# Shaping a minibinder for an NAD(P)H-binding protein

The target is an NAD(P)H-binding protein from Actinomycetes.

Target sequence: MKIIVFGATGGVGGHVVRQALDAGHRVTAVVRDPSRFDQRHPSLSVLTVPDLSALPDLEACDAVLSGVGPRGRKDGPVASTAVRGILRAMAAADIRRLVAVSAAPVGPVPEDETFLNRRLLLPFIGAVLRDVYADLTAMEQAMRDSGVEWTAVRPPKLVDKPVTREYRSVVGGNPRGGYSISRADTAHAMLAALDDAATVRQAVGVAY

Starting binder sequence: DEDEEEDARILRRAREYLRELEARGDADPDEVEFLRRLIHAIENDDDEAIEDLMYILYNGDGFRERLREL

Co-folded model of the target and the binder:
């Protein structure tokens, strides 16, 4: 396939680029600062875009993958701003397939766990969740509203370990007992979604 | 600004909940510990700690062990 990867200098995005190239895809990596991106491959092109809110016209491609996310809760609307720019550019280029990294707590709060069922505690936890994950929640809402064939891959805590391809995935939910997954396996799940029609217009929880 | 005011409102409610839980004498000590850590993380703007606490809360199983590992 020909794919465009946003967030290519990030931990997940970098793994997406590497694994896509190893799988024989043609990749355009979109970066803000090309000096921070050192991958080289005959099938890799690098597009420098300093500001994702003002994207140039995109080349025709089969799918867009995004690893763009906030670095912290006070970082502002990084992921949602980027995805709105991405969605505008996709519409202009008639690109329909989008896979983006999100986070497990963007999904519904588990109802059968002890602390979350307390009436006094839930409003506080809900306020914290809105504060911490507001950007990724807005990103997913923009994807839902756009009408594209979107998938949101929702990892819990990201760790740095080699790809294993041995993780659980749940369409429309999150794996129980899932505390972590590597950035490499998260990238594997994002690429795997391209070949799985069941993930279209779905969130996919992933975890060990 | 609005973020600082919202943090202050969240903390005020959380501190009220913690005081109520501690006064009951029958509160789950892990719930009290979770709240203490979460309040401390918000007070110190420690995003990594906040996220770690949310991940263990979201899992449910093994909460006590995971809380000790943080």
């Amino acid at each position: 396939m020909k794919i465009i990867v946003f967030g290519a200098t990030g931990g997940v995005g970098g793994h997406v680029v590497r694994q896509a190239l190893d799988a024989g895809h043609r990749v355009t990596a979109v970066v803000r600062d090309p000096s921070r991106f050192d991958q080289r491959h005959p099938s890799l092109s690098v597009l420098t875009v300093p500001d994702l809110s003002a994207l140039p016209d995109l080349e025709a491609c089969d799918a867009v993958l995004s690893g763009v996310g906030p670095r912290g809760r006070k970082d502002g609307p990084v992921a949602s701003t980027a995805v709105r720019g991405i969605l505008r550019a996709m519409a202009a280029a008639d690109i329909r397939r989008l896979v983006a990294v999100s986070a497990a707590p963007v999904g519904p709060v588990p109802e059968d766990e002890t602390f979350l069922n307390r009436r006094l505690l839930l409003p506080f936890i809900g306020a914290v969740l809105r504060d911490v994950y507001a950007d990724l929640t807005a990103m997913e809402q923009a994807m839902r509203d756009s009408g594209v064939e979107w998938t949101a891959v929702r990892p819990p805590k990201l760790v740095d370990k080699p790809v294993t391809r041995e993780y659980r995935s749940v369409v429309g939910g999150n794996p129980r007992g899932g505390y972590s997954i590597s950035r490499a396996d998260t990238a594997h799940a994002m690429l795997a979604a391209l070949d799985d029609a069941a993930t279209v217009r779905q969130a996919v929880g992933v975890a060990y | 600004d609005e973020d600082e005011e919202e943090d202050a409102r969240i903390l005020r409610r959380a501190r009220e909940y913690l005081r109520e839980l501690e006064a009951r004498g029958d509160a789950d000590p892990d719930e009290v510990e979770f709240l203490r850590r979460l309040i401390h993380a918000i007070e110190n703007d420690d995003d990594e700690a906040i996220e770690d606490l949310m991940y263990i809360l979201y899992n449910g199983d093994g909460f006590r062990e995971r809380l000790r590992e943080l």

All structures here are predicted, and each binding verdict is computed from their interfaces rather than measured.

## 1. What does Y55V do in the binder's third helix?

Prediction: Binding is essentially unchanged in the model, so the starting design remains the parent.

Tyrosine lies against the target's P105, P156 and K157. The smaller valine keeps P156 and meets target Y179, while binder M54 picks up P105. This redistribution may make up for the missing ring.

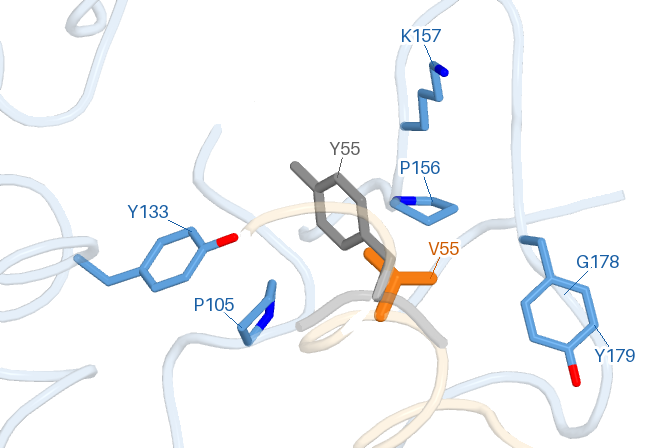
Y55V near target P105, P156, K157 and Y179, with the old side chain gray, the new one orange and target residues blue. Here and below, any dashes link polar atoms that lie close in one sampled model; the text counts only contacts that most of the models share.

## 2. How does D3S/R13E/E31N/R66A fare?

Prediction: This variant is predicted to bind more tightly and becomes the parent.

In the second helix, E31N gives up a salt bridge to target R118 and contact with F115, but keeps L121. R66A lets go of target Y179, and binder positions 3 and 13 only graze the surface before and after. The binder also shifts, pairing its E6 with target R130. The new placement may matter, since the mutated residues' own contacts do not explain the gain.

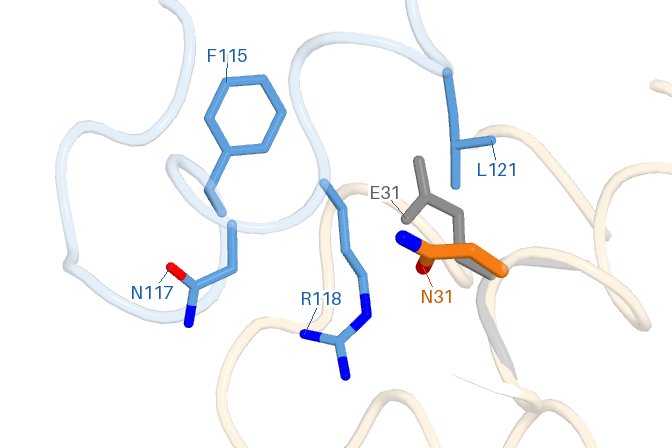
E31N beside target F115, N117, R118 and L121.

## 3. What happens when E51F swaps a charge for a ring?

Prediction: By the model, the variant is more likely to bind, and F51 is carried forward.

The glutamate in the third helix hardly reaches target L129. Phenylalanine settles against that leucine as well as G72, R73 and V132. As the only mutation, it earns the credit, probably because a nonpolar ring can cover leucine and valine without the cost of stripping water from a charge.

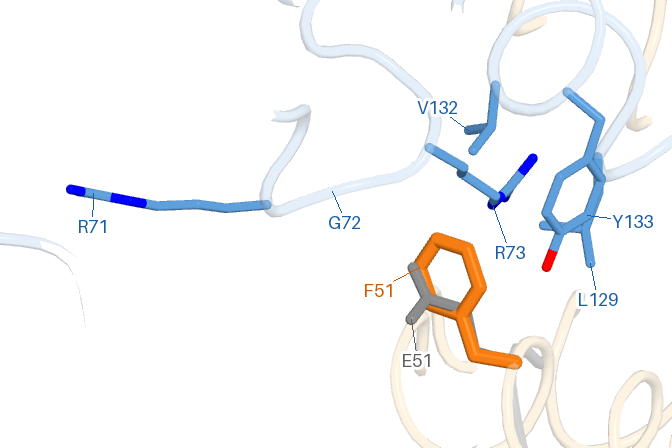
E51F among target G72, R73, L129 and V132.

## 4. Does N31I/I56V/Y58R change the picture?

Prediction: Expected binding stays about level, and the parent is retained.

Binder I31 loses a hydrogen bond to the backbone of target N117 but rests against R118 and L121. V56 preserves the contact with target Y179. At binder position 58, arginine replaces tyrosine's hydrogen bond to the target's P105 backbone with bonds to the backbone of A104, G107 and P108. Extra hydrogen bonds need not help, perhaps because they displace similar bonds to water.

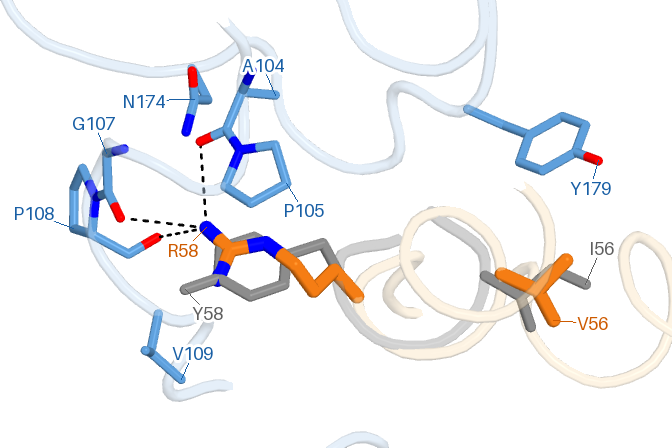
Y58R and I56V with target A104, P105, G107, P108 and Y179.

## 5. What comes of I10V/L35F/I50V/Y55H?

Prediction: The model finds this variant about as likely to bind as the parent, which stays.

Binder V10 and F35 both touch target F124, while V50 trades the target's R73 and V128 for I125. H55 keeps the same neighbors as tyrosine. Elsewhere, binder D45 loses its salt bridges and D28 pairs with target R118, so gains and losses may cancel.

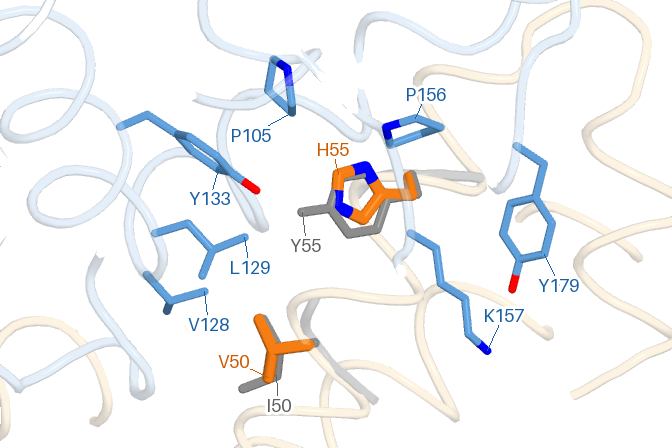
Y55H and I50V near target P105, V128, L129, P156 and K157.

## 6. Where does D47R/L57D/Y58M lead?

Prediction: The variant is far less likely to bind, by the model, and is dropped.

It cannot be placed reliably on the target, so only the parent's contacts offer clues. There, binder D47 pairs with target R73, L57 leans on target R118 and L122, and Y58 covers target P105, V109 and P110. Arginine at 47 could repel R73, and aspartate at 57 would put a charge beside a leucine. Neither effect can be separated from Y58M here.

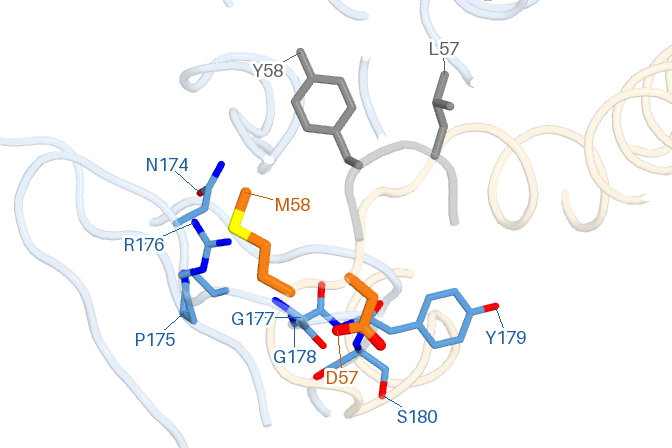
Y58M and L57D, with the variant overlaid on the parent's pose and target N174 through S180 drawn.

## 7. What is the effect of E6R/I50L/N59A?

Prediction: Tighter binding is expected, making this the new parent.

Binder position 6 switches its salt bridge from target R130 to D131, although R130 is now a nearby like charge. L50 exchanges target L129 for I125 while staying against R73 and V128. A59 adds contact with target Y179 and keeps its hydrogen bond to G177, which runs between backbones and needs no side chain. Better nonpolar fit is a plausible cause, but no mutation is isolated.

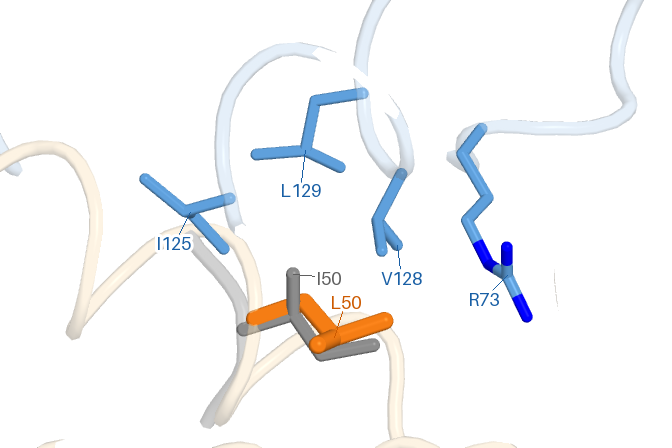
I50L amid target R73, I125, V128 and L129.

## 8. How does the third helix respond to M54R/I56V/L57A/Y58R?

Prediction: This combination is predicted to bind much more weakly, so the parent stands.

Binder M54 sits among the target's P105, L122, I125, L129 and Y133, and arginine brings a charge into that largely nonpolar patch. L57A gives up close contact with target F115, L121 and L122, and V56 slips off Y179. Since I56V and Y58R are tolerated in variant 4, M54R and L57A are the likelier causes.

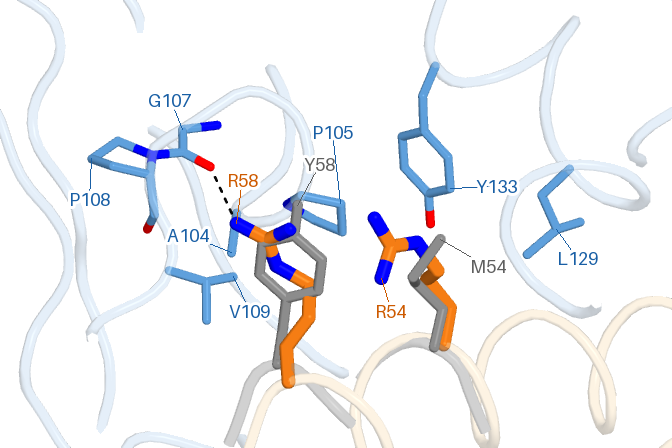
Y58R and M54R with target P105, G107, P108, L129 and Y133.

## 9. What follows from L35M/I42L/Y58M/G62K?

Prediction: Binding becomes more likely in the model, and all four mutations pass into the parent.

Binder M35 reaches target F124 as well as L121, and L42 stays on target V128. M58 loses tyrosine's hydrogen bond but still covers target P105, V109 and P110. In the binder's loop, K62 lies along target G177 and Y179, where glycine offered almost nothing. Binder E48 also pairs with target K157. Broader coverage may explain the gain, and Y58M now looks an unlikely culprit in variant 6.

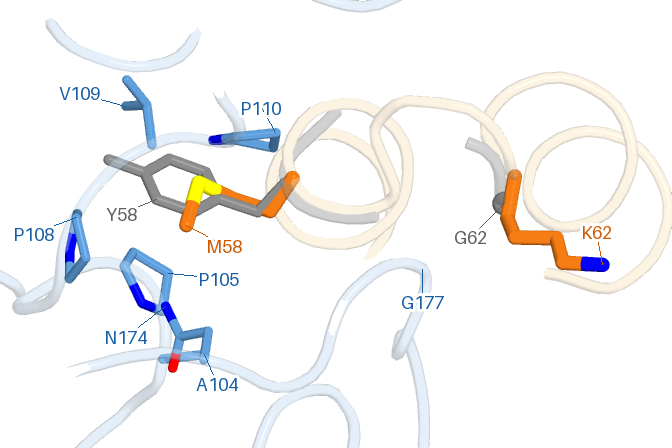
Y58M and G62K near target P105, V109, P110 and G177.

## 10. Does R6N/Y17K/E48K make a difference?

Prediction: Computed binding scarcely moves, and the mutations are left behind.

Binder N6 loses the salt bridge to target D131, and K48 puts a like charge beside target K157. K17 touches target F124, as tyrosine did. The lost charge pairs seem dispensable, although new hydrogen bonds to target N117 may compensate.

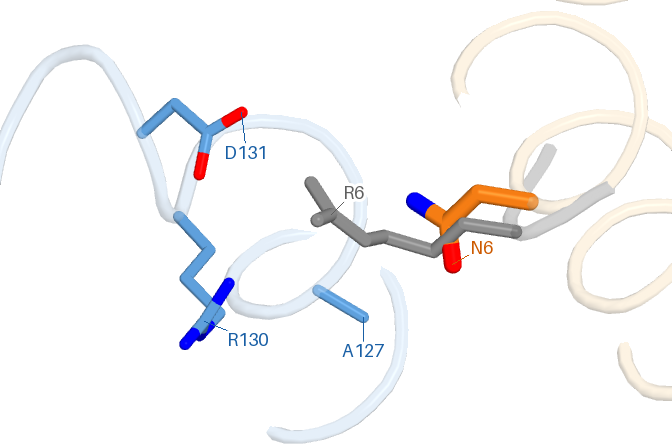
R6N beside target A127, R130 and D131.

## 11. How does D47N/F63E/A66M compare with the parent?

Prediction: It is predicted to bind more weakly and is set aside.

Binder N47 hydrogen-bonds to target R73 but cannot form aspartate's salt bridge. In the fourth helix, F63E removes a ring from target L121 and pairs with R118, which loses its links to binder D28, D30 and N31. M66 stays on target Y179. The cost may lie in neutralizing position 47, or in trading nonpolar contact at 63 for a salt bridge that displaces others.

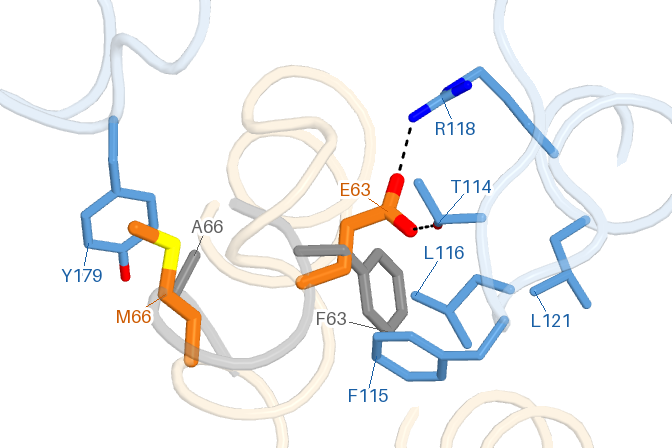
F63E and A66M with target T114, F115, R118, L121 and Y179.

## 12. What does the model make of D7W/D61Y/K62L?

Prediction: The variant is much less likely to bind, by the model, and the parent is kept.

Binder D7 forms salt bridges with target R73 and K74. Tryptophan instead spreads across R73, F124, A127 and V128, while the binder shifts and its I10 and A14 lose their hold on that patch. Y61 gives up the salt bridge to target R176, and L62 loses target Y179. Lost charge pairing and crowding by the bulky ring could both contribute.

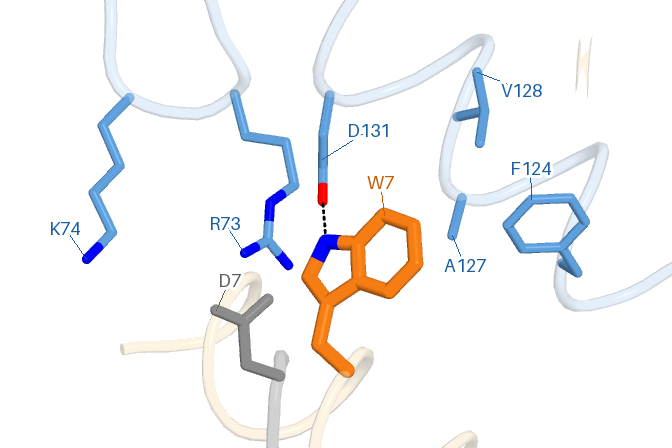
D7W among target R73, K74, F124, A127, V128 and D131.

## 13. What happens with D28S/N31D/L38F/L42R?

Prediction: Weaker binding is expected, so none of these mutations is adopted.

Binder position 28 loses its salt bridge to target R118 as position 31 gains one. F38 extends to target V128, but binder F34 loses target I125. R42 brings a positive charge next to the target's nonpolar V128 and positive R73, a plausible liability that is not tested alone.

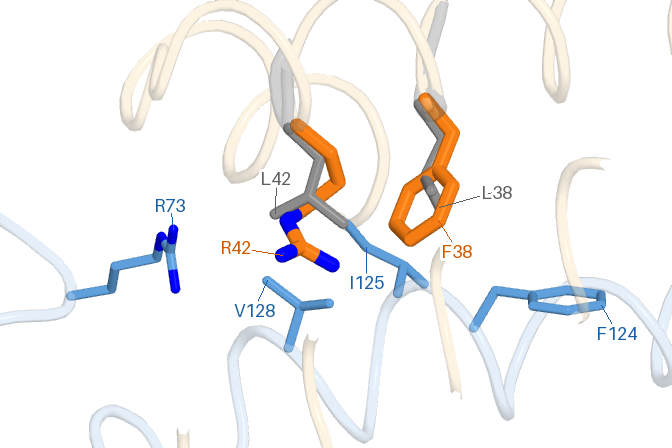
L38F and L42R against target R73, F124, I125 and V128.

## 14. What if R6E restores the original glutamate?

Prediction: The model sees no real change in binding, and the parent keeps R6.

The salt bridge simply moves from target D131 back to R130. With opposite charges side by side, the target apparently accommodates either sign. This suggests that variant 7 owes more to I50L or N59A than to E6R.

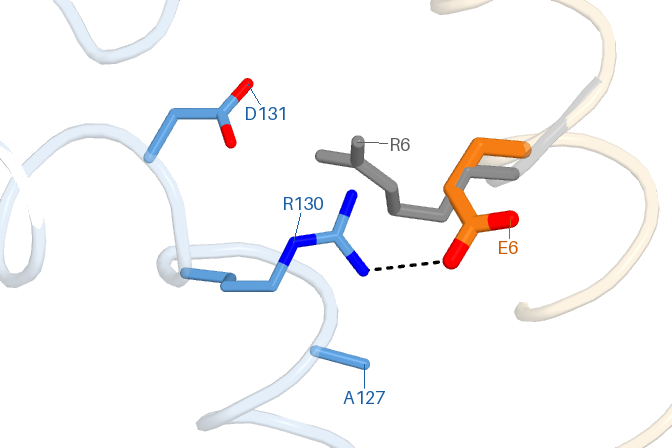
R6E next to target A127, R130 and D131.

## 15. How does R6I/D61A/K62R/F63L turn out?

Prediction: Modelled binding is far weaker, leaving the parent in place.

Binder A61 loses the salt bridge to target R176 and the hydrogen bond to D112. Neither R62 nor L63 holds a steady contact, releasing their former target partners G177, Y179, R118 and L121. Binder I6 rests on target A127. Because position 6 tolerates other changes, disruption at 61 to 63 is the likelier explanation.

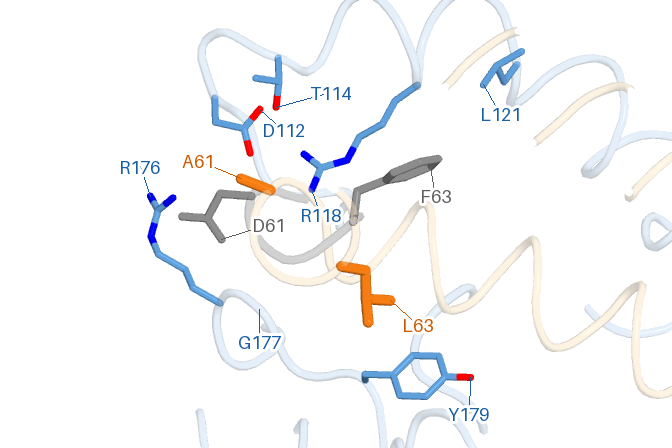
D61A and F63L with target D112, R118, L121, R176 and Y179.

## 16. What does R6W/F34H/L70K bring?

Prediction: By the model, binding is far less likely, and the variant is discarded.

Binder W6 exchanges the salt bridge to target D131 for contact with A127 and R130. The more polar H34 keeps target L121 but loses I125, and K70 abandons leucine's place against target K157 and Y179. Lost nonpolar contact at 34 and 70 may be responsible, though tryptophan's bulk cannot be excluded.

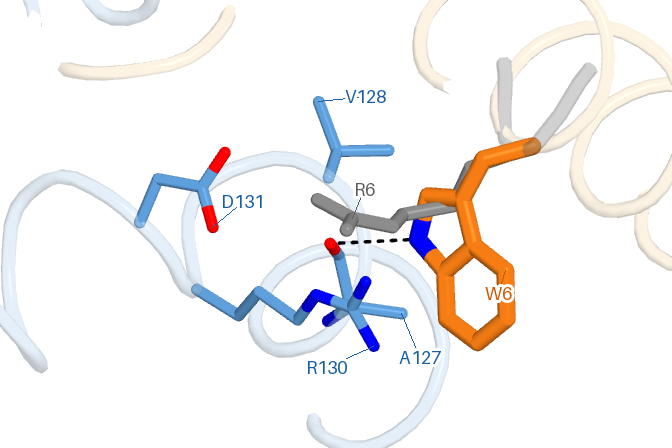
R6W near target A127, V128, R130 and D131.

## The resulting design

Variant 9 is the best overall, with a confidently modelled interface, and is predicted to bind far more tightly than the starting design. It carries D3S/E6R/R13E/E31N/L35M/I42L/I50L/E51F/Y58M/N59A/G62K/R66A.

Final sequence: DESEERDARILREAREYLRELEARGDADPDNVEFMRRLIHALENDDDEALFDLMYILMAGDKFREALREL

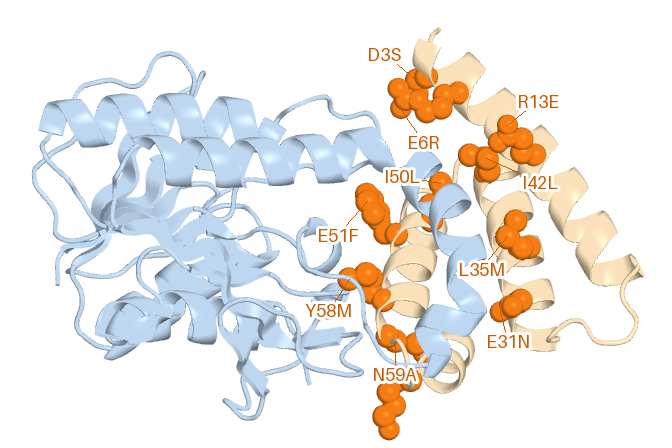
The final complex, with the target pale blue, the binder pale orange and side chains that differ from the start as orange spheres.

## What this target wants from a binder

The predictions favor nonpolar cover for the target's L121, L122, F124, I125, V128 and L129, supplied by binder F34, M35, L38, L42, L50, F51, M54 and L57. The ring at 51 has the clearest support, since it helps on its own.

Around that core, they favor acidic binder residues at 7 and 47 facing target R73, and at 61 facing target R176. Binder K62 and L70 offer long or nonpolar side chains to target Y179, and F63 covers target L121. These preferences are inferred from combined mutations. There is more freedom at binder positions 6, 55 and 58, which accept quite different side chains.

The predictions argue against charges at binder positions 42, 54 and 57, a bulky ring at 7, a very small side chain at 57, and polar replacements at 34, 63 and 70. Overall, they favor preserving the nonpolar core and its flanking acids over adding hydrogen bonds or salt bridges for their own sake.